# Editing a minibinder against a Terasakiella response regulator

The starting design is a 68-residue minibinder that lays its second and third helices against a mostly helical patch on a response regulator from Terasakiella. All structures and binding effects described here are computed predictions rather than measurements.

Target sequence: MTKILLVDDDEQIRFAMSEILGSHGYHVRVAENGIQAGQILNDENVDVVLLDIFMPECDGFETIGNIRQNHPDLKIIAMSGYGDSEFEPLRYAKTLGADDALAKPFSAEQMVEMLVRFGCSGKP

Starting binder sequence: PSERERRERGKQRRLRRFSGIIEEAKRRHPDKKDVIDRIADVVAEKNPTLEAYRKRLKEALALLDPPQ

Folding the sequences together gives this model.
């Protein structure tokens, strides 16, 4: 069963996404910021991190870099607030170690499709 | 009535007032009825006005649908 760490400061969206991903057979752990995410990653094995780049009070780019430095093989998908073809923040996230990125707005179905492309399936 | 009771009554009023949005989501996603109910409950808890609840409920449930 694929274990996801979802890092997003929006409590209600974090809850909704966690519930929807859970319904697709994923095990979801949640963190509201990079510090909490780091604590979880120190204590548990996680198959993929879904991380919002633009969290208030938290440098999402620094968080990506720290996670990659400490977890060389962990899959990291960045989420951005930019919804156009100008992907400078998403490209920068990939430079820091994210494996891919998804621009908001997106649906949980789009996230599941990306997870499957990384070999991270939920329900059989 | 206690403050907890007043909050719960307000929450139930918000859930009832926008039950049409909730039921439409369940119609589109019949395999996620329990998920939709849990989402609506949390959003009702966190948004004490009808206007805020409606807006946030629609935002949260939009995660179930493909983008435009």
């Amino acid at each position: 069963m694929t274990k996801i760490l979802l890092v997003d400061d929006d409590e209600q969206i974090r809850f909704a996404m966690s519930e929807i991903l859970g319904s697709h057979g994923y095990h979801v752990r949640v963190a509201e910021n990079g510090i909490q995410a780091g604590q979880i990653l120190n204590d548990e094995n996680v198959d993929v991190v879904l991380l919002d780049i633009f969290m208030p009070e938290c440098d999402g780019f620094e968080t990506i870099g720290n996670i990659r430095q400490n977890h060389p093989d962990l899959k990291i998908i960045a989420m951005s607030g930019y919804g156009d073809s100008e992907f400078e923040p998403l490209r920068y996230a990939k430079t820091l170690g994210a494996d891919d990125a998804l621009a908001k707005p997106f649906s949980a179905e789009q996230m599941v499709e990306m997870l499957v492309r990384f070999g991270c399936s939920g329900k059989p | 009535p206690s403050e907890r009771e007043r909050r719960e009554r307000g929450k139930q009023r918000r859930l009832r007032r926008f039950s049409g949005i909730i039921e439409e989501a369940k119609r589109r996603h019949p395999d996620k009825k329990d998920v939709i109910d849990r989402i609506a409950d949390v959003v009702a808890e966190k948004n004490p006005t009808l206007e805020a609840y409606r807006k946030r409920l629609k935002e949260a449930l939009a995660l179930l649908d493909p983008p435009q």

The binder's Val35, Ile39, Val42, Leu63 and Leu64 cover a nonpolar surface formed by target Phe15, Ala16, Met17 and Ile20. Binder Arg38, Lys46 and Arg56 form salt bridges with target Glu19, Glu11 and Asp10, respectively. From the binder's loops, Lys32 rests against target His24, Asn47 hydrogen-bonds to target Gln12, and Pro67 meets target Gln110.

Each step edits the baseline, meaning the best binder so far, and is compared with it.

## Step 1: Glutamate in place of Arg56, lysine in place of Pro67

Q: Would these two edits hurt how this binder sticks to the target?

A: Yes, they're predicted to hurt badly. Arg56 pairs with target Asp10 and leans on target Gln12, while Pro67 contacts target Gln110. The variant cannot be placed reliably. Glutamate might repel the target's aspartate, but neither edit is tested alone.

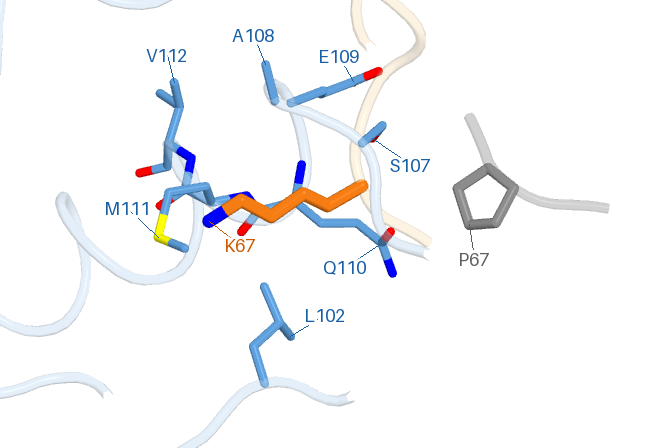
Lysine (orange) in place of Pro67 (gray), overlaid on the earlier pose, with target residues in blue, including Glu109 and Gln110. Dashes in these pictures mark polar contacts in a single prediction; the text follows the consensus of the predictions, so the two can differ.

## Step 2: Glutamate in place of Leu64

Q: Pick the right word for this glutamate variant's predicted binding: stronger or weaker?

A: Weaker, by a wide margin. Leu64 sits against target Ile20, and with glutamate no dependable binding arrangement emerges. Burying a charge against a hydrocarbon side chain is costly, which probably explains the loss.

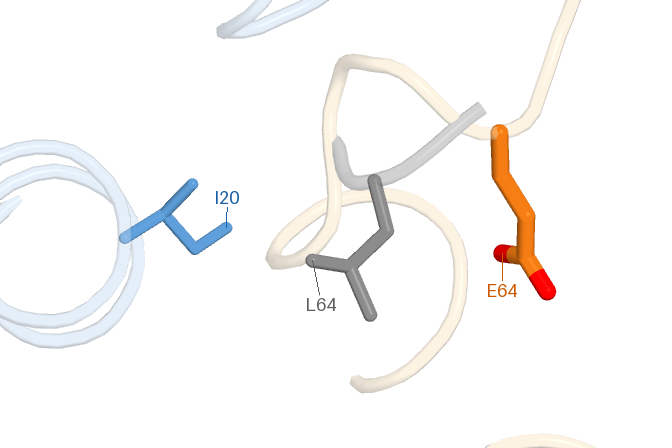
Glutamate in place of Leu64, overlaid on the earlier pose, with target Ile20.

## Step 3: Alanine in place of Arg56

Q: Say whether alanine at this position raises binding.

A: It doesn't; it lowers predicted binding. Alanine gives up the salt bridge to target Asp10 and only grazes target Gln12. The binder's Glu59 also now lies near that aspartate, suggesting that an attraction has been traded for a repulsion.

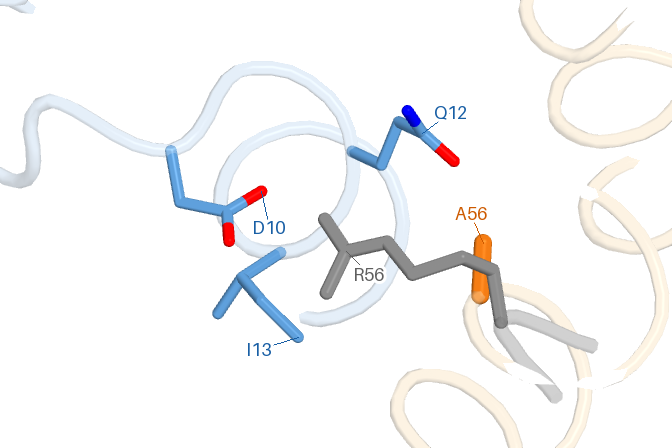
Alanine in place of Arg56, with target Asp10, Gln12 and Ile13.

## Step 4: Glycine in place of Arg38, leucine in place of Arg56

Q: Would replacing both arginines this way hurt the binder's hold?

A: Yes, the predicted damage is severe. The arginines supply salt bridges to target Glu19 and Asp10, plus packing on target Phe15 and Gln12. Without them the binder's position is uncertain. Lost charge pairing is a likely cause, and glycine may also loosen the second helix.

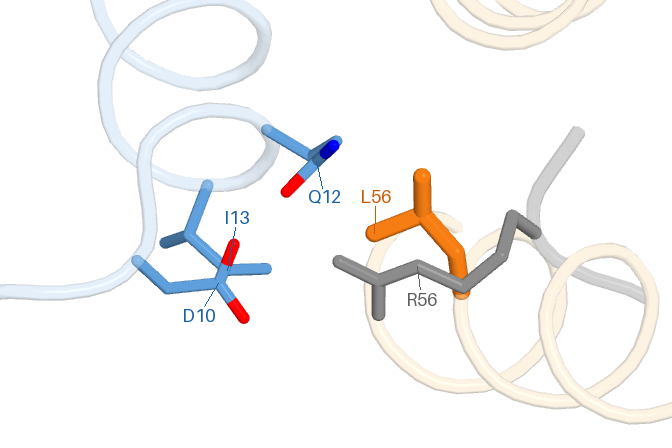
Leucine in place of Arg56, with target Asp10, Gln12 and Ile13.

## Step 5: Leucine in place of Asn47

Q: Which word fits this leucine variant's modelled binding: stronger or weaker?

A: Much weaker. Asn47 hydrogen-bonds to target Gln12, which a leucine side chain cannot do, and the variant yields no convincing complex. Asparagine may also help shape the loop between the two contacting helices.

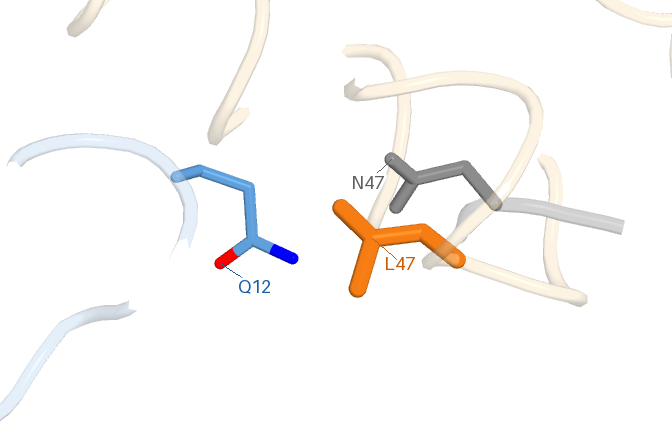
Leucine in place of Asn47, with target Gln12.

## Step 6: Leucine in place of Ala60

Q: Say whether leucine at this third-helix position raises binding.

A: It does, according to the prediction. Alanine scarcely reaches target Ile13 and Ala16, whereas leucine nestles against both and against target Gln12. The larger side chain seems to fill spare room, although binder Leu63 gives up its contact with target Ala16. Leu60 joins the baseline.

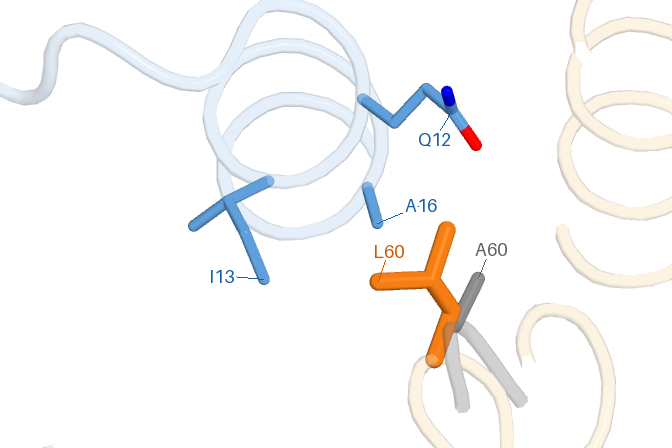
Leucine in place of Ala60, with target Gln12, Ile13 and Ala16.

## Step 7: Asparagine in place of Lys32

Q: Would asparagine in this loop hurt how the binder sticks?

A: Yes, it's predicted to hurt. Lysine lies against target His24, while the shorter asparagine hydrogen-bonds to target Ser23 instead. The new bond apparently fails to make up for lysine's packing or charge.

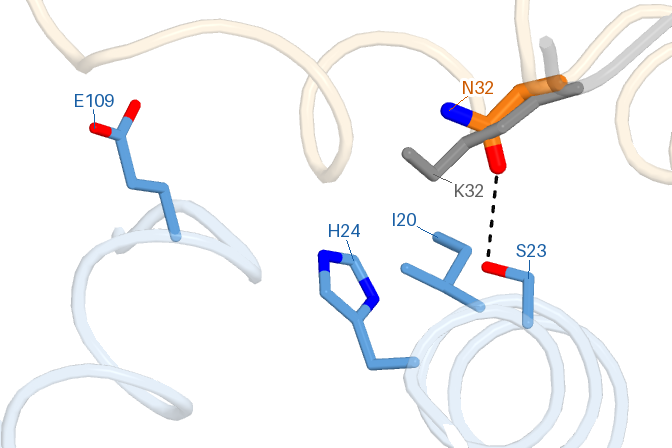
Asparagine in place of Lys32, with target Ile20, Ser23, His24 and Glu109.

## Step 8: Proline in place of Ala62

Q: Pick the word for the proline variant's expected binding: stronger or weaker?

A: Far weaker. Alanine only brushes target Ser107. Proline brushes that residue and target Phe106, and binder Glu59 gains a backbone hydrogen bond to target Tyr82. These contacts don't explain the drop. Proline lacks the backbone hydrogen that helices rely on, so it may disturb the third helix.

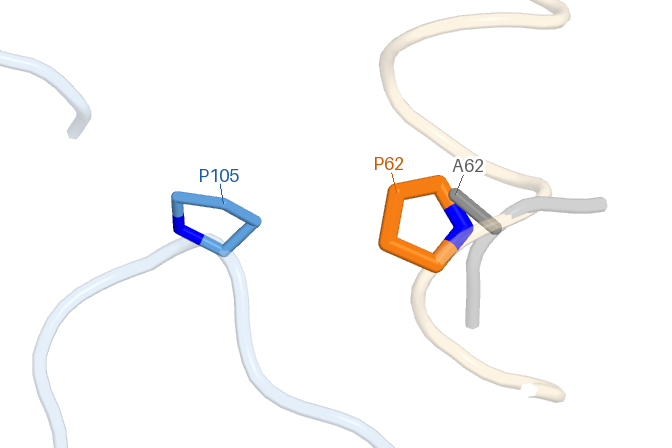
Proline in place of Ala62, with target Pro105.

## Step 9: Isoleucine in place of Lys46

Q: Say whether isoleucine at this second-helix position raises binding.

A: It doesn't; computed binding falls. Isoleucine keeps the packing against target Gln12 but cannot form lysine's salt bridge to target Glu11. Binder Arg56 also loses a hydrogen bond it makes to target Gln12 in the baseline. Packing alone seems insufficient in this polar corner.

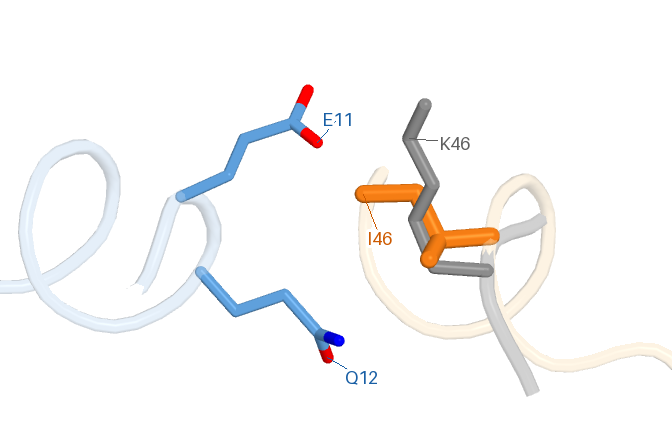
Isoleucine in place of Lys46, with target Glu11 and Gln12.

## Step 10: Methionine in place of Val35, alanine in place of Leu63

Q: Would this pair of edits hurt the binder's grip?

A: Yes, it's expected to hurt greatly. Val35 contacts target Glu19 and Ile20, while Leu63 presses on target Met17 and shares a backbone hydrogen bond with target Ala108. No trustworthy placement emerges for the variant. Methionine may crowd its site, or alanine may leave a hollow.

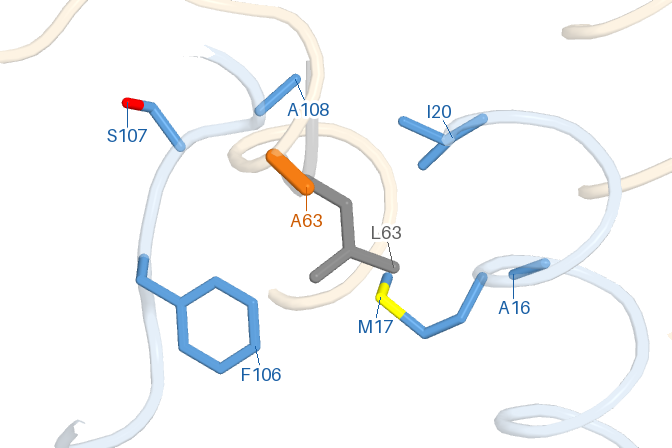
Alanine in place of Leu63, with target residues including Met17, Ile20 and Ala108.

## Step 11: Tyrosine in place of Leu63, glutamine in place of Pro66

Q: Is this double variant's predicted binding stronger or weaker?

A: Much weaker. Tyrosine keeps leucine's contacts with target Met17 and Ala108 and adds target Phe106. Glutamine settles against target Ser107, which proline hardly reaches. The added contacts leave the result unexplained, though a bulky ring or a more flexible tail could carry a cost.

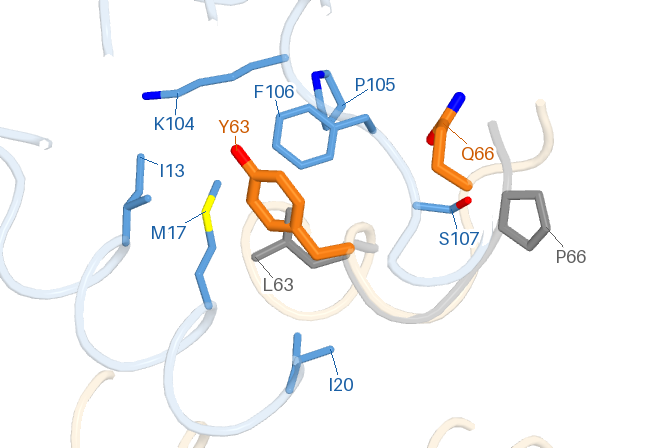
Tyrosine in place of Leu63 and glutamine in place of Pro66, with target residues including Met17, Phe106 and Ser107.

## Step 12: Valine in place of Ala62, aspartate in place of Pro67

Q: Say whether these edits together raise binding.

A: They don't; they lower it in the model. Valine, like alanine, only skims target Ser107, adding a faint touch on target Pro105. Aspartate loses proline's packing on target Gln110 and finds no lasting partner. That loss could matter, as could valine's poorer suitability for a helix.

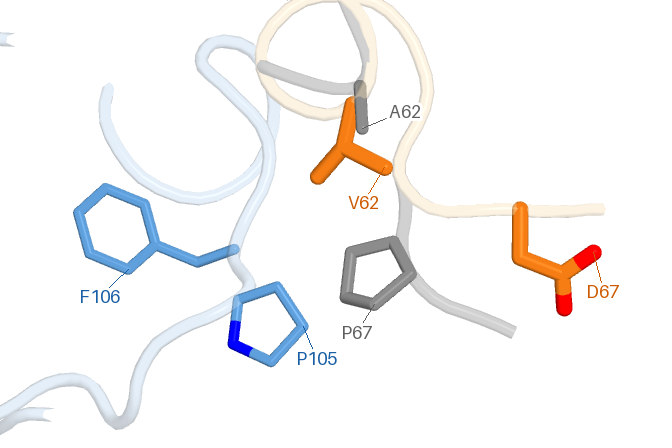
Valine in place of Ala62 and aspartate in place of Pro67, with the earlier binder overlaid on the new pose beside target Pro105 and Phe106.

## Step 13: Leucine in place of Arg56, methionine in place of Leu63

Q: Would these third-helix edits hurt how the binder sticks?

A: Yes, a large loss is predicted. Leucine can make neither arginine's salt bridge to target Asp10 nor its hydrogen bond to target Gln12. The complex is too uncertain to show whether methionine keeps Leu63's contact with target Met17. Step 3 suggests that losing arginine contributes, but methionine's share is unknown.

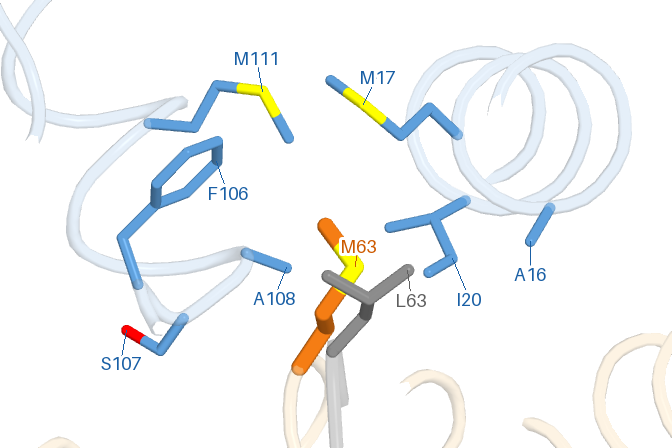
Methionine in place of Leu63, with target residues including Met17, Ile20 and Ala108.

## Step 14: Glutamine in place of Lys32, alanine in place of Asp65

Q: Choose the word for this variant's computed binding: stronger or weaker?

A: Weaker. Glutamine swaps lysine's packing on target His24 for a hydrogen bond to target Ser23, while binder position 65 stays in marginal contact with target Ser107. The resemblance to step 7 points toward the lost lysine, though alanine may contribute.

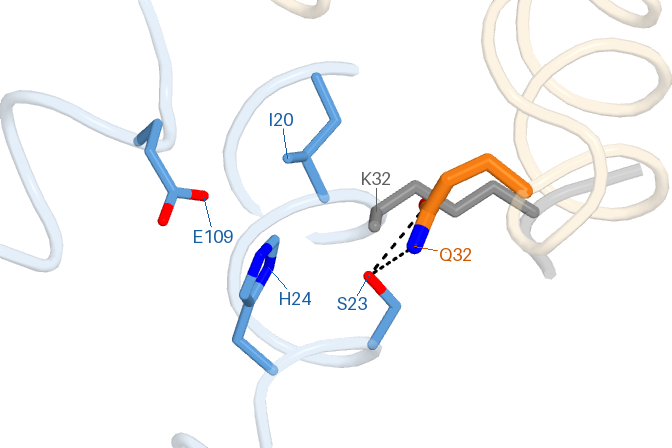
Glutamine in place of Lys32, with target Ile20, Ser23, His24 and Glu109.

## Step 15: Glutamine in place of Asn47, valine in place of Leu64

Q: Say whether this combination raises binding.

A: It doesn't; predicted binding drops sharply. Glutamine loses asparagine's hydrogen bond and merely grazes target Gln12, while valine still meets target Ile20. Binder Val42 gains a backbone hydrogen bond to target Gln12, but binder Arg56 stops packing there and binder Pro67 leaves target Gln110. Even chemically similar replacements appear to shift the fit, and either could be responsible.

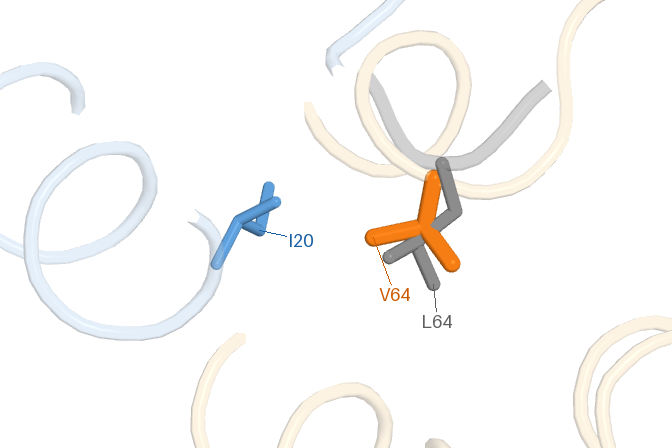
Valine in place of Leu64, with target Ile20.

## Step 16: Serine in place of Asp41, phenylalanine in place of Val42

Q: Would these second-helix edits hurt how the binder sticks?

A: No, they're actually predicted to help. Valine rests on target Phe15, whereas phenylalanine spans target Glu11, Gln12 and Phe15. Binder position 41 has no persistent target contact before or after. The ring's broader coverage is a plausible cause, but removing a negative charge from a binder facing an acidic patch could also help. Both edits join the baseline.

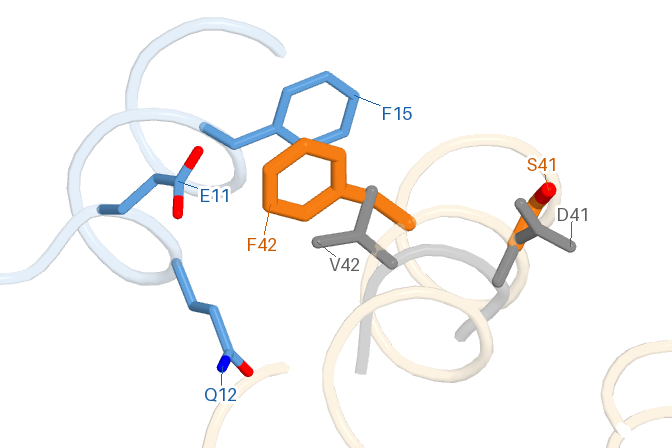
Serine in place of Asp41 and phenylalanine in place of Val42, with target Glu11, Gln12 and Phe15.

## The resulting design

The best design overall carries serine in place of Asp41, phenylalanine in place of Val42 and leucine in place of Ala60. Its predicted binding is far better than the starting design's, and its interface is modelled with confidence.

Final binder sequence: PSERERRERGKQRRLRRFSGIIEEAKRRHPDKKDVIDRIASFVAEKNPTLEAYRKRLKELLALLDPPQ

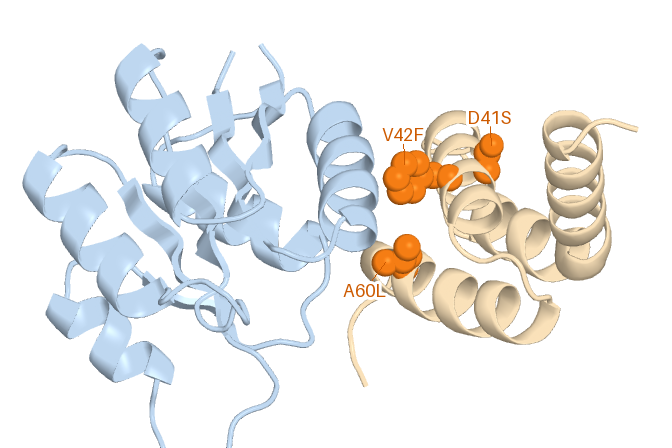
The whole final complex, with the target pale blue, the binder pale orange, and the side chains that differ from the start as orange spheres.

## What this target wants from a binder

The predictions favor a well-filled nonpolar center. Binder Leu60 covers target Gln12, Ile13 and Ala16, and binder Phe42, tested only alongside Ser41, spreads across target Glu11, Gln12 and Phe15. The binder's aliphatic Val35, Ile39, Leu63 and Leu64 gather around target Ile20, with Leu63 also engaging target Met17 and the backbone of target Ala108.

Around that center, they favor long, positive binder side chains: Arg56 for target Asp10, Lys46 for target Glu11 and, with less direct evidence, Arg38 for target Glu19. In the binder's loops, they favor Asn47 hydrogen-bonding to target Gln12 and Lys32 against target His24. Binder Pro67, never edited alone, ends up against target Pro105, Phe106 and Gln110.

The predictions argue against removing those salt bridges, placing an acidic side chain against target Ile20, putting proline within the third helix, or trading the contact with target His24 for one with target Ser23. Added bulk appears to pay where a small side chain leaves room, but extra contacts alone do not guarantee better predicted binding.